# Substitutions in a minibinder against Hsp90

Target, the molecular chaperone Hsp90 from an Oscillospiraceae bacterium: MTAEKKNELVQAVLDAPSACPEFKECAKAYLEANEADKAEKAKILIAEAKEDISPIDGTIEFFASDMGKSFFGEEIAAQKLAHAKEIKAQGALYCDCPGCTAAKALIDNEEEFLA

Starting binder, 94 residues: DDEDEEMLEEIIELTQEVREAALEVDDDDDILQDFIWFAHHFYIRRKKGKKKKLESMYQNFKKKAEKILKKIKKKKKKKKKKTKKKKKKKKKKQ

Modelled complex:
Amino acid sequence: MTAEKKNELVQAVLDAPSACPEFKECAKAYLEANEADKAEKAKILIAEAKEDISPIDGTIEFFASDMGKSFFGEEIAAQKLAHAKEIKAQGALYCDCPGCTAAKALIDNEEEFLA
Amino acid sequence: DDEDEEMLEEIIELTQEVREAALEVDDDDDILQDFIWFAHHFYIRRKKGKKKKLESMYQNFKKKAEKILKKIKKKKKKKKKKTKKKKKKKKKKQ
């Protein structure tokens, strides 16, 4: 994996509004690190991605809950719930929001990213 | 715990305020959706007991909510012709 491709994966974290602050801090630290430190920052970033990625069942629970209905209203919460169930039926293991998408891309390419 | 519950309640109130403001200007853009996803992730991490992450997320959320509400208020001034009363009888739950 080229350095440019690695930076693209990491930039997706910074561009994801749903990525938590610690995840974005790890991504920024990787991009700002000198060559001597990038390998360590990459390991920290992967660990954060694994910590932060949300299992699809948690997403389903949230949108089915009274809390999810309070945030979105019943109509939107039902639409998001149906979507989460649909992608789970198609084999998704994780929430497909921008932050989880960026996390999954890092996790799926971990070996090449750390190489 | 009481601090976690207080933070959660405040996030719910701010999320509802942002959502209501965005609906008044008929703005369904990615900003609102991404903001709501943030609240979703806060909820999940609260259930996992990630206390230190919750505080960091809460402070960042408050800053984001302020910025988004400012943008929406600016859009509201441009869309004055859209009245918040025009569809009070939208047949949503009453």

The binder's first helix lies against target Met67, Phe71 and Phe72. Its second helix crosses target Phe62, Cys95 and Cys97 and reaches Lys80. Its third meets the target's Pro17 to Glu22 stretch and the acidic Glu48 and Asp52.

All structures and binding changes here are computed, and none is confirmed by measurement.

## I12R + T15S

What's the verdict on I12R + T15S?

Prediction: Favourable, with better binding than the starting design. In helix 1, Arg12 keeps isoleucine's contact with target Phe71 and adds Ser70. The smaller Ser15 touches target Phe72 as well as Phe71, perhaps letting the helix settle closer. Neither substitution can be credited alone, and both enter the running best.

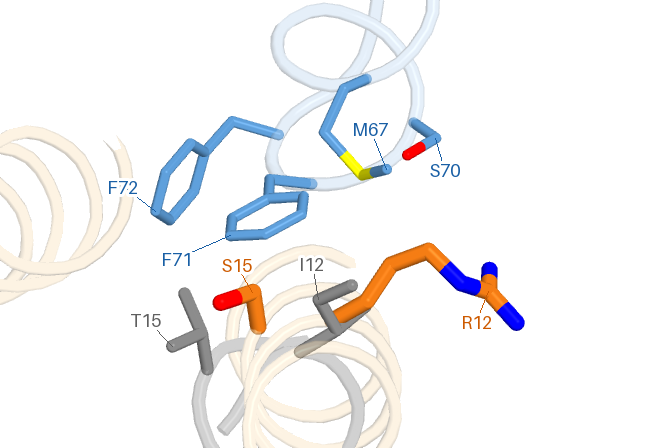
I12R + T15S near target Ser70, Phe71 and Phe72, with old side chains gray, new ones orange and target residues blue. Only one of the repeated predictions is pictured each time, with dashes for its possible hydrogen bonds; the description keeps to bonds found in a majority of the models.

## H40S

Does the H40S design outperform the running best?

Prediction: No, it is on par, so histidine stays. In helix 2, His40 hydrogen-bonds to target Thr59 and rests against Phe62, Phe63 and Cys95. Serine keeps only the phenylalanine contacts, suggesting that the hydrogen bond is dispensable.

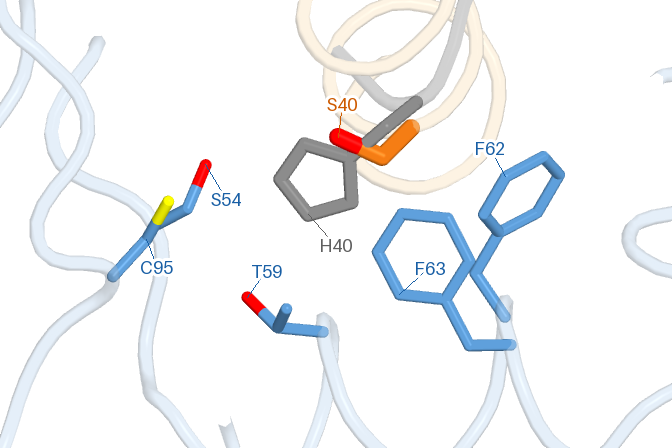
H40S beside target Thr59, Phe62, Phe63 and Cys95.

## R45K

Is the computed effect of R45K on affinity positive, negative or null?

Prediction: Null, and arginine remains. At this helix 2 position, lysine still hydrogen-bonds to the backbone of target Asp52. It gives up arginine's salt bridge to that residue and hydrogen bond to target Ser54, apparently at little cost.

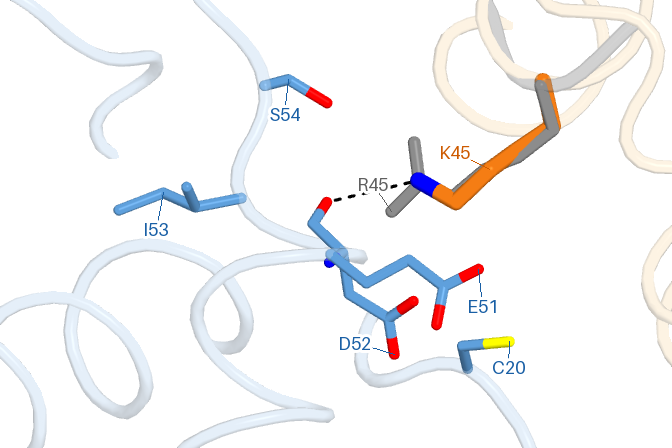
R45K beside target Asp52 and Ser54.

## R19M

Might the R19M design be expected to bind more poorly?

Prediction: No, it should bind better, and it becomes the running best. In helix 1, Met19 loses arginine's hydrogen bond to the backbone of target Phe72 but still lies against that residue. An uncharged, greasy side chain probably suits this aromatic neighbour better.

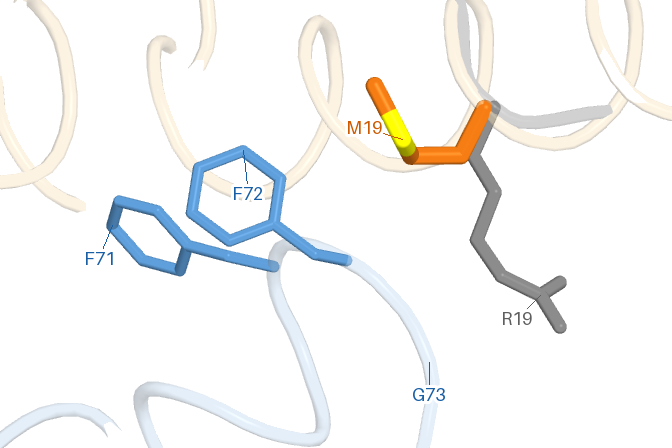
R19M beside target Phe71, Phe72 and Gly73.

## Q33N

How does Q33N fare?

Prediction: Unfavourably, with weaker binding, so glutamine stays. Both amides hydrogen-bond from helix 2 to target Lys80. Asparagine is shorter, but the contacts do not explain the loss.

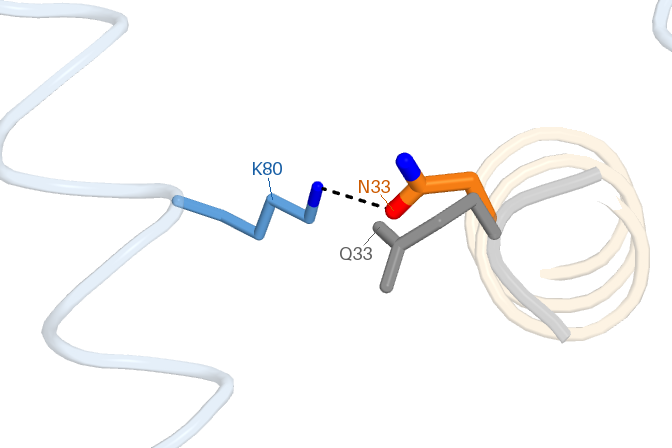
Q33N beside target Lys80.

## D26K + W37D + F38Y + H40M

Is D26K + W37D + F38Y + H40M predicted to outperform the running best?

Prediction: Yes, and all four substitutions carry forward. In helix 2, Trp37 lies against target Phe63, Lys80, Cys95 and Cys97, whereas aspartate keeps Cys97 and forms a salt bridge with Lys80. Met40 loses histidine's hydrogen bond but nestles among target Thr59, Phe62, Phe63 and Cys95.

Binder Tyr38 keeps phenylalanine's contact with target Ser18 and loses Pro21, while loop position 26 has no lasting contact either way. Charge pairing and flexible nonpolar packing may explain the gain, but their shares are unknown.

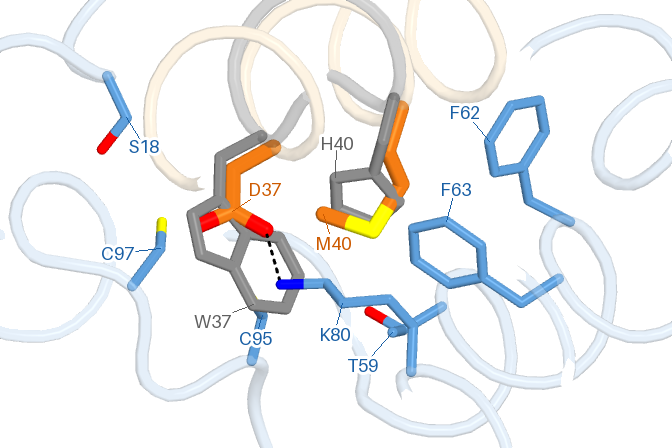
H40M + W37D among target Thr59, Phe62, Phe63, Lys80 and Cys97.

## D37E + K64R

Does D37E + K64R raise modelled affinity, lower it or leave it alone?

Prediction: It lowers it, and the pair is dropped. Glu37 retains the salt bridge to target Lys80, and Arg64 in helix 3 retains the hydrogen bond to target Pro17's backbone. Binder Tyr38 loses target Ser18, so a longer side chain may disturb the local fit, though either substitution could be responsible.

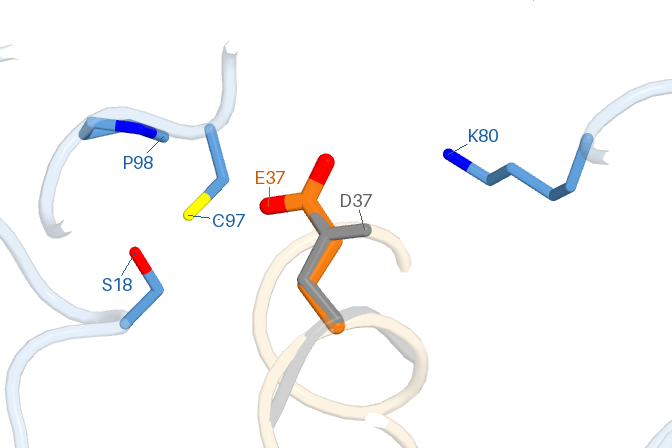
D37E beside target Ser18, Lys80 and Cys97.

## Y38F

Should poorer binding be expected from Y38F?

Prediction: No, binding should be similar, and tyrosine stays. Either ring rests on target Ser18. This reversal suggests that the hydroxyl contributes little to the earlier combined gain.

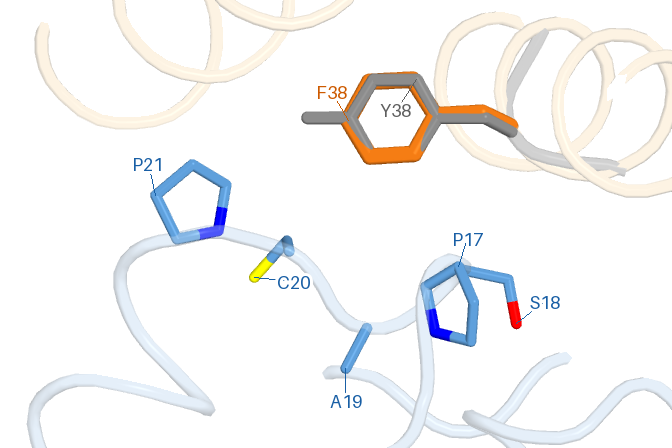
Y38F beside target Pro17, Ser18 and Pro21.

## F35V + D37Q

What's the verdict on F35V + D37Q?

Prediction: Strongly unfavourable, with far weaker binding, so neither is kept. In helix 2, Val35 hardly reaches target Phe72, which phenylalanine contacts. Neutral Gln37 still touches target Cys97 but forfeits the Lys80 salt bridge. Either loss, or both, could account for the drop.

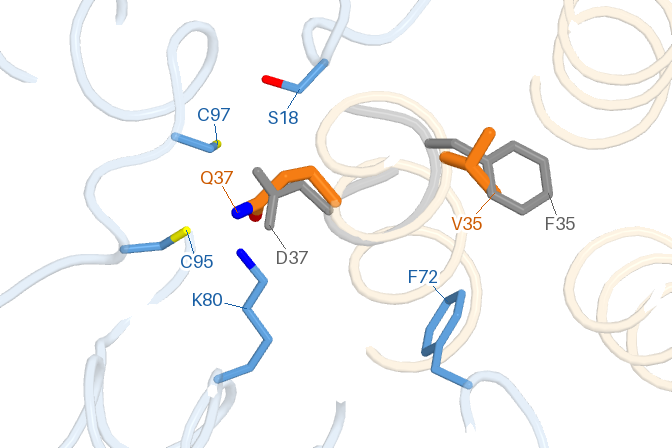
F35V + D37Q near target Phe72, Lys80 and Cys97.

## I36V

Does the I36V design beat the running best?

Prediction: No, it underperforms, and isoleucine stays. Both side chains reach from helix 2 to target Phe63, Phe72 and Lys80. With the same partners but one carbon fewer, valine probably fills this space less completely.

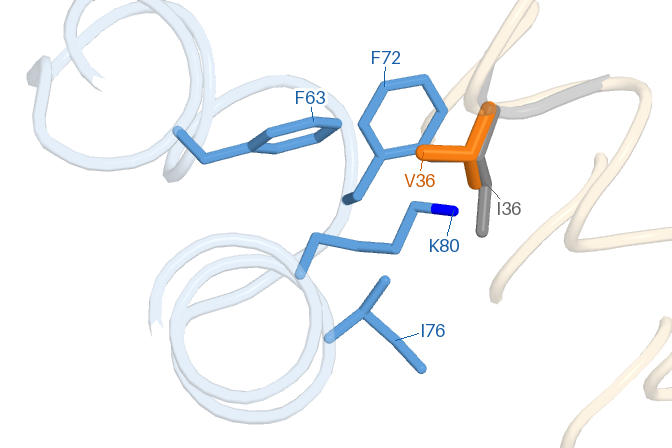
I36V among target Phe63, Phe72, Ile76 and Lys80.

## Y38F + N60Q

Is the modelled effect of Y38F + N60Q positive, negative or null?

Prediction: Null, leaving the running best unchanged. Phe38 still meets target Ser18, and Gln60 in helix 3 meets target Pro21 just as asparagine does. These conservative substitutions appear to preserve the fit.

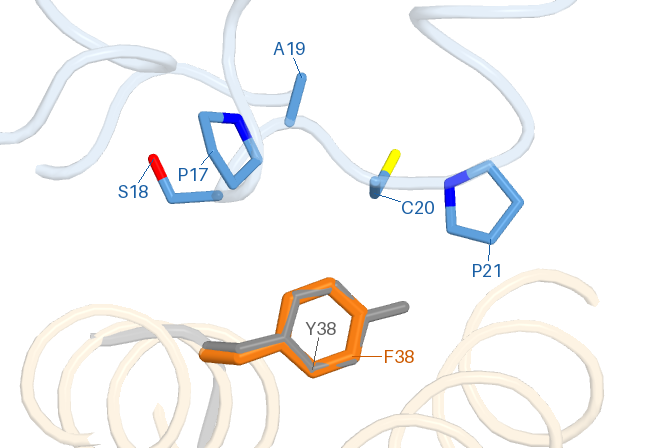
Y38F along target Pro17 to Pro21.

## R12M + Q33D + D37G + K71L

Might R12M + Q33D + D37G + K71L be expected to weaken binding?

Prediction: Yes, poorer binding is expected, and none is kept. Met12 adds target Met67 to arginine's partners, and Asp33 turns a hydrogen bond with target Lys80 into a salt bridge. Binder position 71, in helix 3, makes no persistent contact before or after. Gly37 loses both target Lys80 and Cys97, and glycine also tends to destabilize helices, making it a plausible but unproven cause.

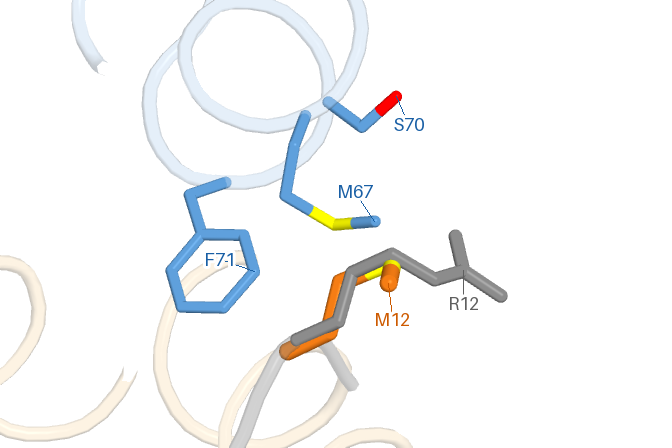
R12M beside target Met67, Ser70 and Phe71.

## Q33D

How does Q33D fare alone?

Prediction: Neutral, with binding about the same, so Gln33 stays. Trading its hydrogen bond with target Lys80 for a salt bridge brings no clear benefit, perhaps because binder Asp37 already pairs with that charge. The previous design's loss therefore probably involves its other substitutions.

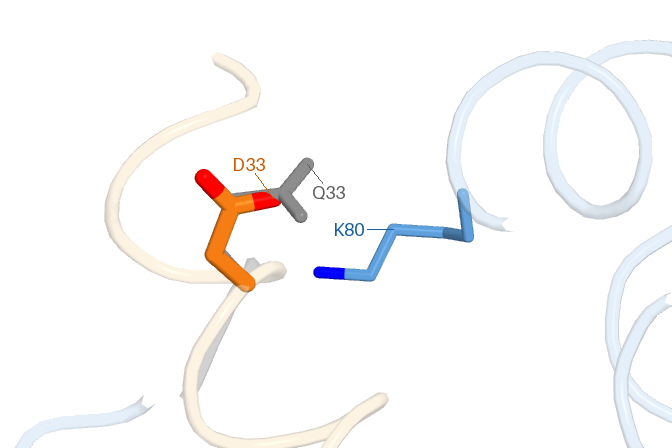
Q33D beside target Lys80.

## I11V + K86A

Does the I11V + K86A design outperform the running best?

Prediction: Yes, and both substitutions carry forward. In helix 1, Val11 touches target Phe71 as isoleucine does, while position 86 in helix 3 has no stable contact in either form. Binder Gln16 gains a backbone-to-backbone hydrogen bond with target Phe71, although contacts from binder Leu8, Phe35 and Met40 are trimmed. The smaller valine may let helix 1 sit closer, but its effect is not isolated.

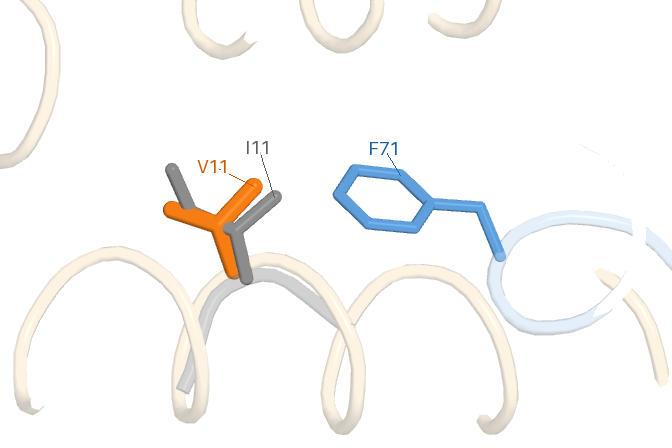
I11V beside target Phe71.

## E9N + I44F

Is the computed effect of E9N + I44F on affinity positive, negative or null?

Prediction: Negative, so both are discarded. Position 9 in helix 1 has no lasting target contact either way. In helix 2, Ile44 only grazes target Gly58 and Thr59, while phenylalanine presses against Gly58 and Phe62. Binder Gln16 meanwhile loses packing with target Ser70 and Phe71, so the added bulk may compromise the fit elsewhere.

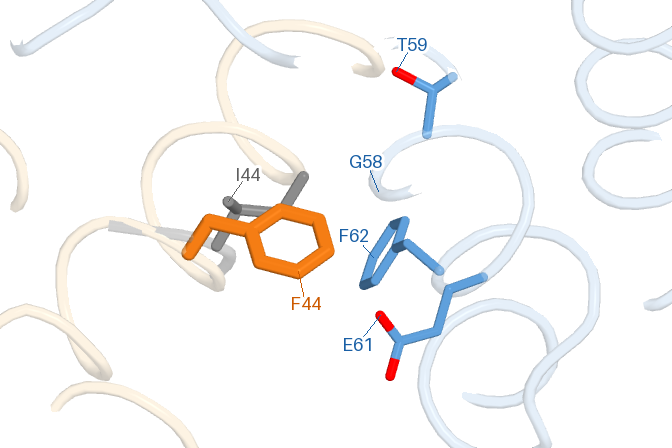
I44F beside target Gly58, Thr59 and Phe62.

## V11L + I36K

Might the V11L + I36K design be expected to bind more poorly?

Prediction: Yes, far more poorly, and it is set aside. Leu11 nearly loses valine's contact with target Phe71. Lys36 keeps target Phe72 but loses Phe63 and Lys80, and the binder shifts position. A positive charge in a largely nonpolar space beside target Lys80 is probably costly, though Leu11 may contribute.

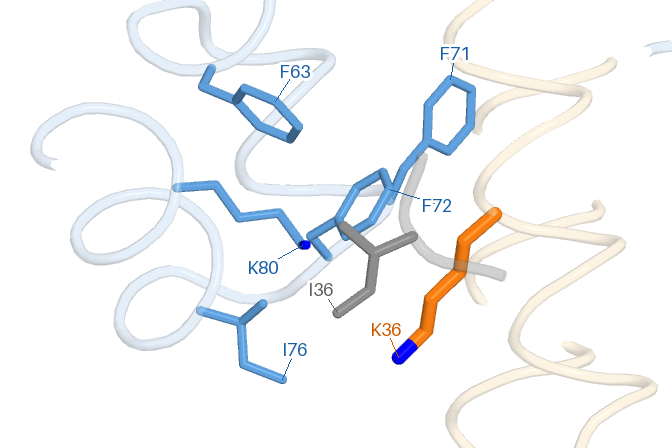
I36K among target Phe63, Phe72, Ile76 and Lys80.

## The resulting design

The overall best combines I11V + R19M + I12R + T15S in helix 1, D26K in the loop, W37D + F38Y + H40M in helix 2 and K86A in helix 3. It is predicted to bind far better than the starting design, with a confidently modelled interface.

Final sequence: DDEDEEMLEEVRELSQEVMEAALEVKDDDDILQDFIDYAMHFYIRRKKGKKKKLESMYQNFKKKAEKILKKIKKKKKKKKKKTKKAKKKKKKKQ

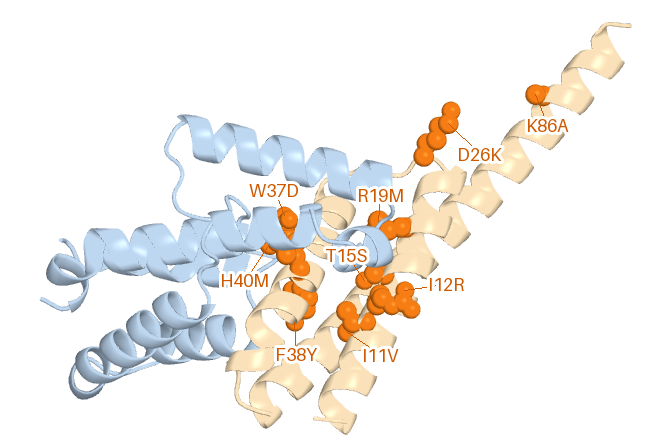
The final complex, with the target pale blue, the binder pale orange and side chains that differ from the start as orange spheres.

## What this target wants

The predictions favour close packing around target Phe71 and Phe72. On the binder, that means methionine over arginine at 19 and, on the evidence of paired substitutions, compact Val11 and Ser15 alongside Arg12.

In helix 2, they favour nonpolar Ile36 against target Phe63 and Phe72, and a short acid at 37 facing target Lys80. Every design replacing Asp37 fares worse, although each carries other substitutions. Binder position 33 accepts glutamine or aspartate better than asparagine. Met40 belongs to a favourable combination, while position 38 accepts tyrosine or phenylalanine and position 45 arginine or lysine.

The predictions argue against shrinking binder Ile36. Less directly, from combined substitutions, they also discourage a positive charge at 36, losing the ring at 35 and adding aromatic bulk at 44.